The target is a copper(I)-binding protein from Pleionea mediterranea.

Target sequence: MGFTQLSASEAESKQDSNLENKQDSKQDTEILKIENAWVRSVLPVQRSTAMYMTLTNHSSTAVELLEVTLDIAKHSMMHQTVEQEGVSSMKHQSSITLAPKQTVEFNPGGLHVMLMGLNHPVSEQQVVNGVLHFSDGSKQKFTVPVKSAE

Starting minibinder: DDEFYELMDQFLHFLQIKLNSKNAEEILNYFISEFRKILESVDEGDEDREFVEEDIEAVEYLLRQKRKRQ

Backbone model:
Amino acid sequence: MGFTQLSASEAESKQDSNLENKQDSKQDTEILKIENAWVRSVLPVQRSTAMYMTLTNHSSTAVELLEVTLDIAKHSMMHQTVEQEGVSSMKHQSSITLAPKQTVEFNPGGLHVMLMGLNHPVSEQQVVNGVLHFSDGSKQKFTVPVKSAE
Amino acid sequence: DDEFYELMDQFLHFLQIKLNSKNAEEILNYFISEFRKILESVDEGDEDREFVEEDIEAVEYLLRQKRKRQ
Repeated sequence: MGFTQLSASEAESKQDSNLENKQDSKQDTEILKIENAWVRSVLPVQRSTAMYMTLTNHSSTAVELLEVTLDIAKHSMMHQTVEQEGVSSMKHQSSITLAPKQTVEFNPGGLHVMLMGLNHPVSEQQVVNGVLHFSDGSKQKFTVPVKSAE
Repeated sequence: DDEFYELMDQFLHFLQIKLNSKNAEEILNYFISEFRKILESVDEGDEDREFVEEDIEAVEYLLRQKRKRQ
């Protein structure tokens, strides 16, 4: 194994057994296709950041996303930038419904997942674990890299 | 508290695109003033209090960095 067992940063891989079991599962059992997901790296002093992604509902039924949580943050919520008559404001999104075959994009300056109470500094090359929570009680686990916005 | 979360979103957007602007210090002073007002209205046991304090700390750090580079 080209894997050291001494680094604290490598302790994150000890949950791989759940992910490995999922790798053997049927691929078309995904609830939403997740593409281009990333968490914004921030200055060490910052305790909040944002996550972005593209979600596609490939199924024939509508899916309602209620919440996105990440293991690095104590609190999260979905927000949308809204501009109306030249005034910019943020609107909390209590849920997002994806119609059959609909794609929803979370982009800087638009819809995003706000992450608060980061439990340690968030830096590039870090991969973090998250969960999508749906209105029917189902959940979808995912991993997401930390990247700089440029 | 919707007021806090809205201000927090604005702060994140500012950090993304306006931190290097000419008026960044003025904008940082605005944010710290607004976060402090929110902190005064938040109950001591409210779990959001910790997040408000964290944002104030971040703004204070950034203001110190701007003043050093004068």

Every structure and outcome here is a computed prediction, with nothing measured in a lab.

## Variant 1: Gln16 to Asn

Swapping the binder's Gln16 to Asn gives a variant predicted to bind more weakly. In the parent, this helix 1 glutamine just grazes the target's Arg40. Asparagine keeps the amide but shortens its reach, and the binder no longer docks convincingly. So faint a contact hardly explains the loss.

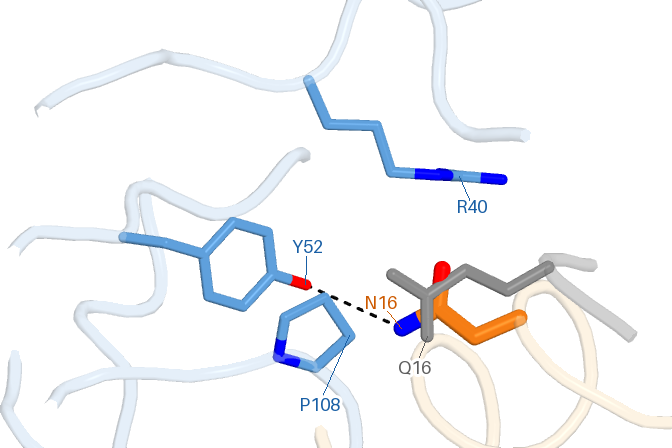
Gln16 to Asn, with the old side chain gray, the new one orange, and the target's Arg40, Tyr52 and Pro108 blue. Each close-up shows one of several predicted models, with close polar atoms joined by dashes; some don't hold up in repeat predictions, and the text doesn't count them.

## Variant 2: Ala58 to Phe

With Ala58 to Phe in helix 3, the binder is predicted to bind more weakly. Alanine rests against the target's Val45. A large ring could offer more hydrophobic surface, but no reliable complex emerges to show where it goes.

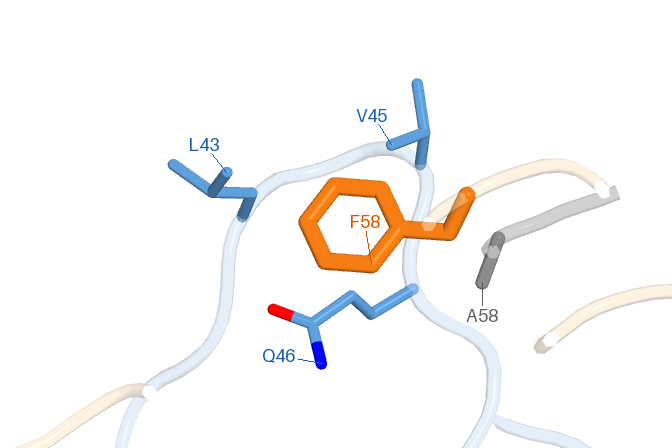
Ala58 to Phe beside the target's Leu43, Val45 and Gln46.

## Variant 3: Gln16 to Arg

The Gln16 to Arg variant is predicted to bind more weakly, so the starting design remains the parent. Its placement on the target is uncertain. A positive charge near the target's Arg40 may be unwelcome, though that cannot explain why neutral asparagine also loses.

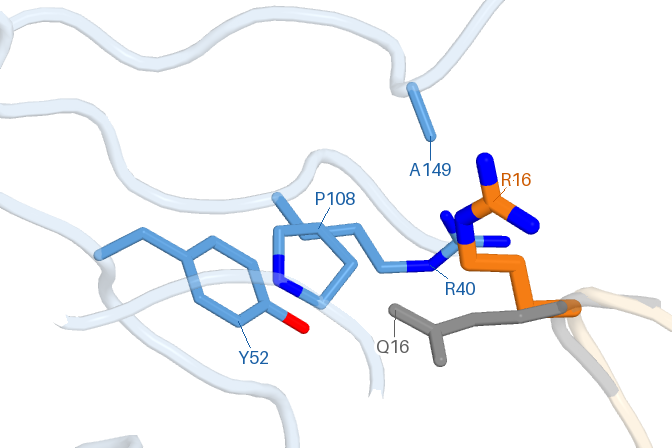
Gln16 to Arg, laid onto the parent's pose, with the target's Arg40, Tyr52, Pro108 and Ala149.

## Variant 4: Three swaps in helix 1

Combining Asp2 to Glu, Leu15 to Val and Gln16 to Asn yields a binder predicted to bind more tightly, and it becomes the parent. Asp2 has no stable partner, whereas the longer Glu2 brushes the target's Met90 and Lys91. Val15 keeps leucine's contact with the target's Gln46 and adds its Leu43, a natural hydrophobic match. Asn16 skims the target's Arg40 and Ala149.

Elsewhere, the binder's Glu6 meets the target's Ser89, and the binder's Glu47 hydrogen-bonds to the target's His75. Since Asn16 loses alone, its companions presumably matter, but neither can be singled out.

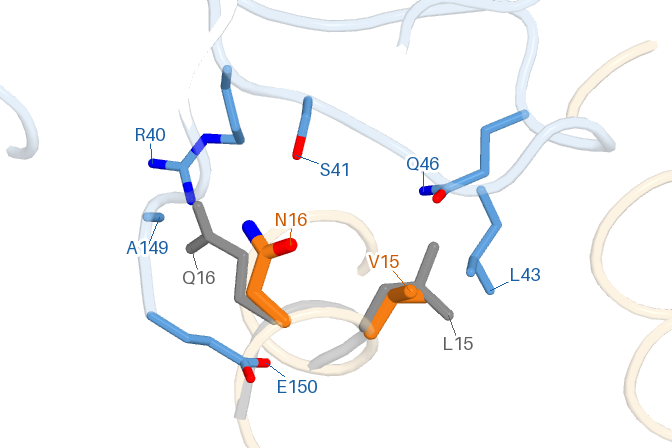
Gln16 to Asn and Leu15 to Val, with the old binder laid onto the new pose, near the target's Arg40, Leu43, Gln46 and Ala149.

## Variant 5: Three smaller side chains

This variant carries Glu6 to Asp, Glu54 to Ser and Ala58 to Gly, and is predicted to bind far more weakly. The parent's Glu6 lies against the target's Ser89 and Met90, while its Glu54 and Ala58 meet the target's Arg47 and Val45, respectively. Trimming all three leaves no clear binding mode. Lost packing and glycine's tendency to loosen helices are both plausible causes.

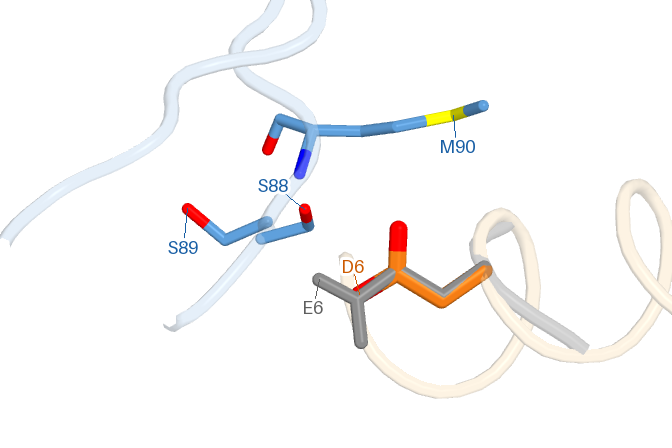
Glu6 to Asp, laid onto the parent's pose, near the target's Ser88, Ser89 and Met90.

## Variant 6: Three swaps in helix 3

With Arg49 to Tyr, Glu54 to Gln and Ala58 to Phe, the design is predicted to bind more tightly, and all three carry forward. Binder position 49 has no lasting contact before or after, and Gln54 leans on the target's Arg47 as glutamate does. Phe58 extends alanine's contact with the target's Val45 to Leu43 and Gln46 in the same loop, whose hydrophobic side chains suit a ring.

The binder also shifts. Its Asp9 gains packing and a hydrogen bond with the target's His79, and its Glu6 hydrogen-bonds to the backbone of the target's His92. The binder's Tyr5, Glu6 and Met8 lose packing with the target's His79, Ser89 and Ser48, respectively. Phe58 loses alone in the starting design, so any benefit seems to depend on context.

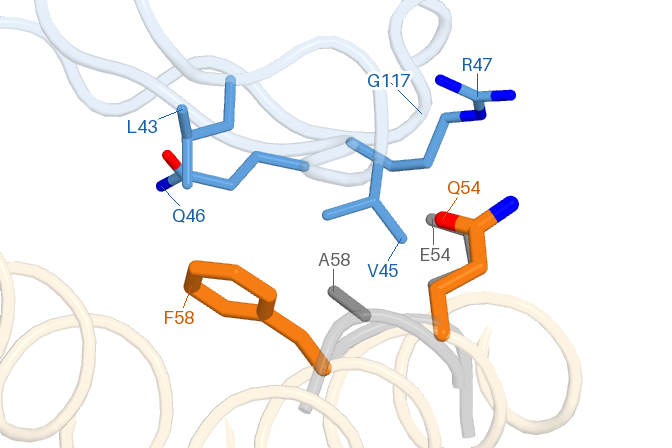
Ala58 to Phe and Glu54 to Gln with the target's Leu43, Val45, Gln46, Arg47 and Gly117.

## Variant 7: Gln10 to Glu

Changing Gln10 to Glu in helix 1 leaves the binder predicted to bind much more weakly. Glutamine sits against the target's Ser89 and Met90, but with glutamate the complex becomes ill defined. The two have nearly the same shape, which suggests that this uncharged patch poorly accommodates a negative charge here.

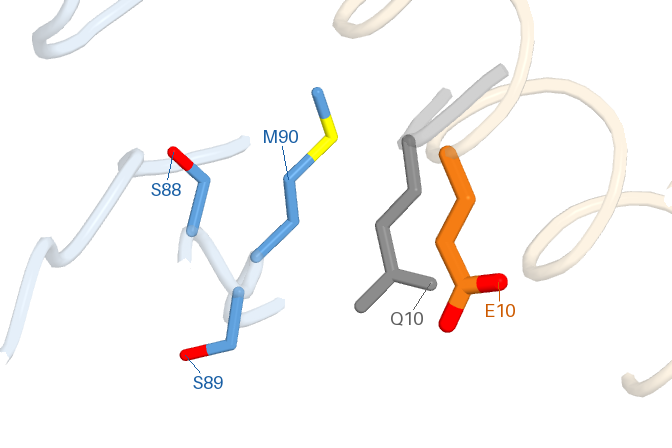
Gln10 to Glu beside the target's Ser88, Ser89 and Met90.

## Variant 8: Glu6 to Trp

The Glu6 to Trp variant is predicted to bind far more weakly. The parent's glutamate nestles against the target's Met90 and Lys91 and hydrogen-bonds to its His92 backbone. Tryptophan is bulky and cannot accept that bond, which may be why no dependable fit appears.

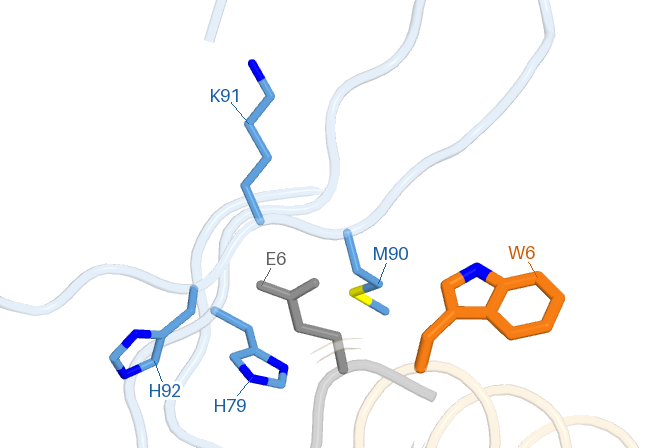
Glu6 to Trp with the target's His79, Met90, Lys91 and His92.

## Variant 9: Positions 10, 18 and 51

Together, Gln10 to Glu, Lys18 to Tyr and Phe51 to Lys give a design predicted to bind much more weakly, with no settled position on the target. The parent's Lys18, in a loop, only skims the target's Gly86 and Ser88. Its Phe51 lies across the target's Lys74, His75, Met116 and Gly117, where lysine would trade aromatic packing for possible repulsion. Still, Glu10 alone could account for the loss.

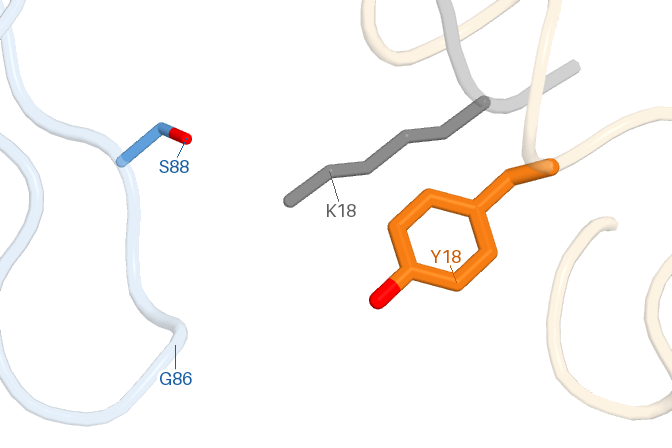
Lys18 to Tyr, laid onto the parent's pose, near the target's Gly86 and Ser88.

## Variant 10: Positions 1, 10 and 16

A binder with Asp1 to Asn, Gln10 to Glu and Asn16 to Met is predicted to bind far more weakly. The parent's Asp1 has no regular partner, its Gln10 meets the target's Ser89 and Met90, and its Asn16 now rests on the target's Arg40. The variant cannot be placed reliably, and the presence of Glu10 obscures what methionine does.

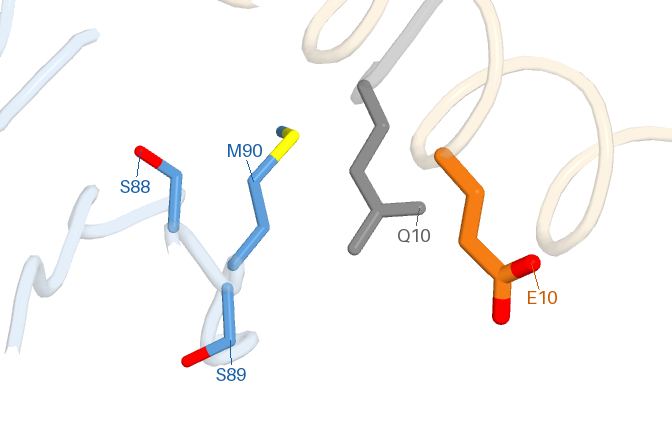
Gln10 to Glu next to the target's Ser88, Ser89 and Met90.

## Variant 11: Asp55 to Met

After swapping Asp55 to Met in helix 3, the binder is predicted to bind much more weakly. Aspartate makes only glancing contact with the target's Ser48, yet the longer, nonpolar methionine leaves the docking in doubt. The contacts do not explain so large an effect.

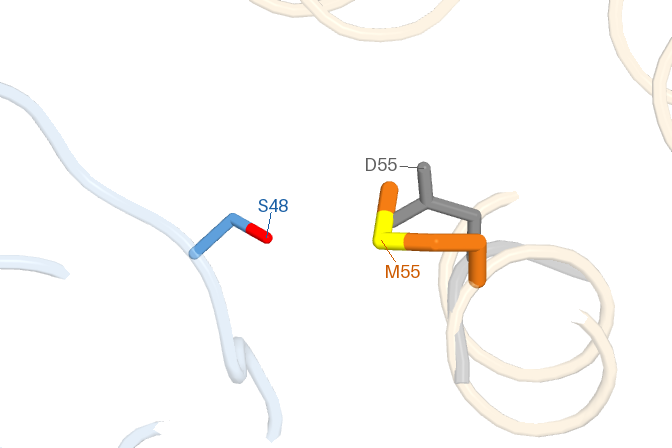
Asp55 to Met, laid onto the parent's pose, beside the target's Ser48.

## Variant 12: Positions 18, 50 and 61

Lys18 to Tyr, Glu50 to Tyr and Tyr61 to His produce a variant predicted to bind far more weakly. The parent's Glu50 forms a salt bridge with the target's Lys74, which tyrosine cannot keep. Its Tyr61 covers the target's Val45, for which histidine is a smaller, more polar partner. Without a trustworthy complex or separate tests, none of the three swaps can take the blame.

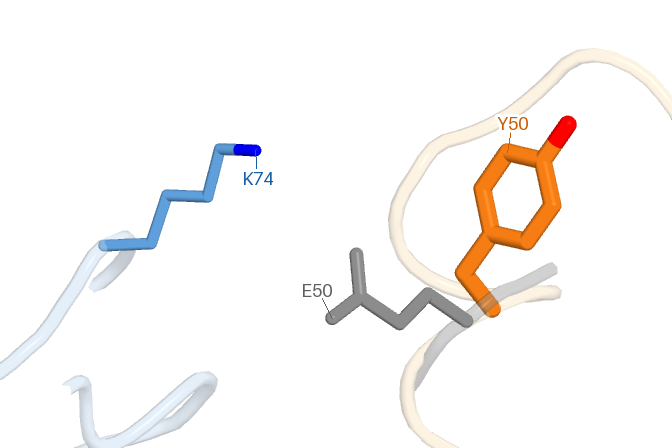
Glu50 to Tyr beside the target's Lys74.

## Variant 13: Asp48 to Glu

With Asp48 to Glu in helix 3, the binder is predicted to bind far more tightly and becomes the parent. Neither side chain touches the target consistently. Elsewhere, the binder's Glu57 gains contact with the target's Val45, while the binder's Leu12 loses its packing against the target's Ser48. Glutamate favors helices more than aspartate does and may steady helix 3, but the contacts alone do not explain the size of the gain.

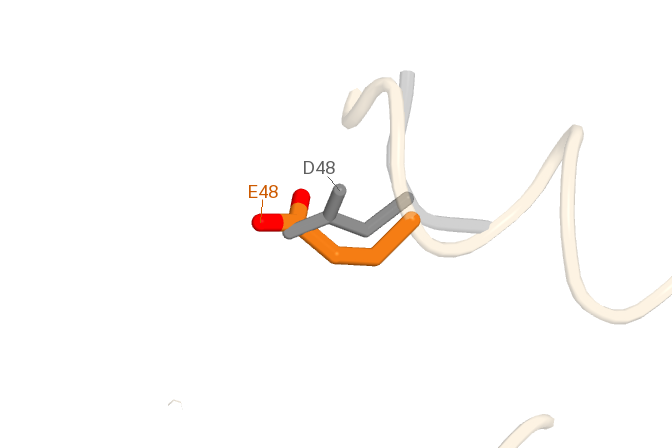
Asp48 to Glu, with no target residue close enough to draw.

## Variant 14: Positions 8, 10 and 42

The combination of Met8 to Ile, Gln10 to Glu and Val42 to Thr is predicted to bind much more weakly. The parent's Met8 brushes the target's Met114 and Met116, its Gln10 meets the target's Met90, and its loop residue Val42 has no persistent contact. No clear arrangement survives the swaps. Glu10 is again a suspect, though it is not isolated here.

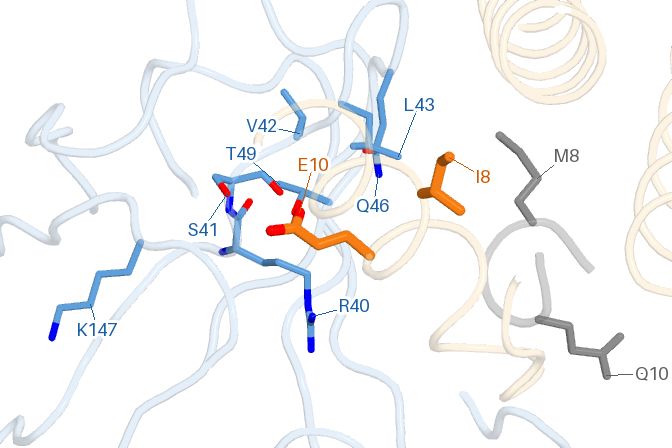
Gln10 to Glu and Met8 to Ile, laid onto the parent's pose, with target residues including Arg40, Leu43, Gln46 and Thr49.

## Variant 15: Asn16 to Ile

The Asn16 to Ile variant is predicted to bind far more weakly. Asparagine lies against the target's Arg40, while isoleucine leaves the interface unresolved. A branched, nonpolar side chain may suit that charged neighbor less well than an amide does.

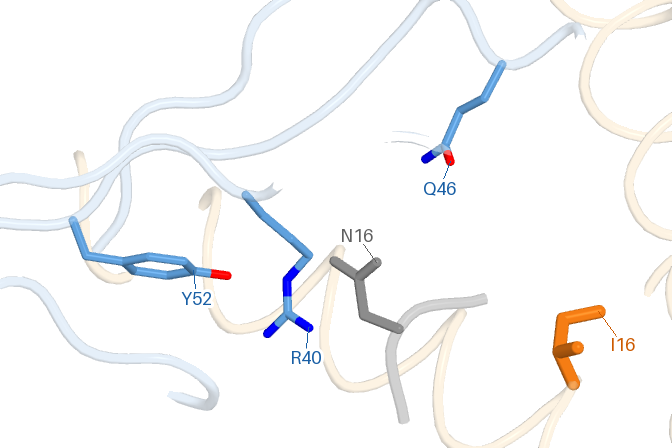
Asn16 to Ile, laid onto the parent's pose, near the target's Arg40, Gln46 and Tyr52.

## Variant 16: Positions 15, 19 and 57

With Val15 to Pro, Leu19 to Asp and Glu57 to Thr, the design is predicted to bind much more weakly. The parent's Val15 grazes the target's Leu43 and Gln46, its Leu19 grazes that same leucine, and its Glu57 rests on the target's Val45. The variant finds no convincing fit. Proline could disrupt helix 1, aspartate brings charge near a hydrophobic residue, and threonine has less reach, so any of them might contribute.

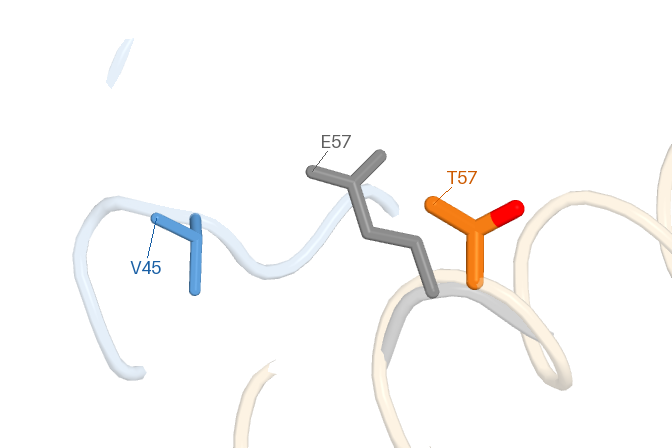
Glu57 to Thr beside the target's Val45.

## What the target wants

Variant 13 is the best design overall, predicted to bind far more tightly than the start, with a confidently modelled interface. It carries Asp2 to Glu, Leu15 to Val, Gln16 to Asn, Asp48 to Glu, Arg49 to Tyr, Glu54 to Gln and Ala58 to Phe.

Final sequence: DEEFYELMDQFLHFVNIKLNSKNAEEILNYFISEFRKILESVDEGDEEYEFVEQDIEFVEYLLRQKRKRQ

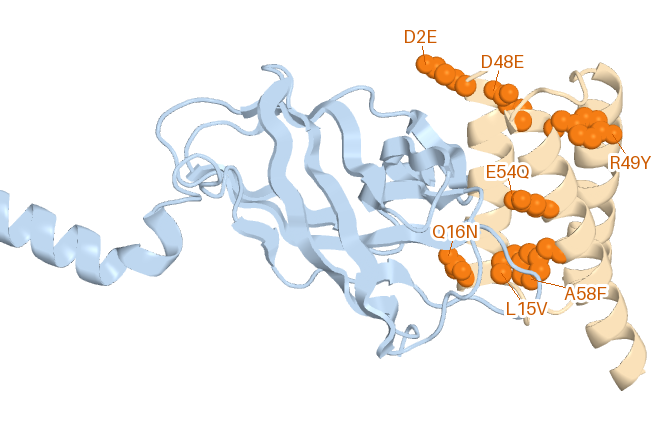
The final complex, with the target pale blue, the binder pale orange and side chains that differ from the start as orange spheres.

The predictions favor a helix 1 that covers the target's methionine- and histidine-rich strands. The binder's aromatic Tyr5 lies on the target's His75, Met77 and Met116, and its Asp9 hydrogen-bonds to the target's His79 and His112. The binder's Glu6, neutral Gln10 and His13 gather around the target's Met90, while its Leu12 and the amide of its Asn16 meet the target's Thr49 and Arg40, respectively.

On helix 3, they favor aromatic rings at Phe51, against the target's His75 and Met116, and at Phe58 and Tyr61, around the target's Val45, although Phe58 succeeds only alongside other swaps. The binder's acidic Glu50 pairs with the target's Lys74, its Gln54 meets the target's Arg47, and its Glu48 helps without steady contact.

In the binder, the predictions argue against a negative charge at position 10, tryptophan at 6, arginine or isoleucine at 16, and methionine at 55.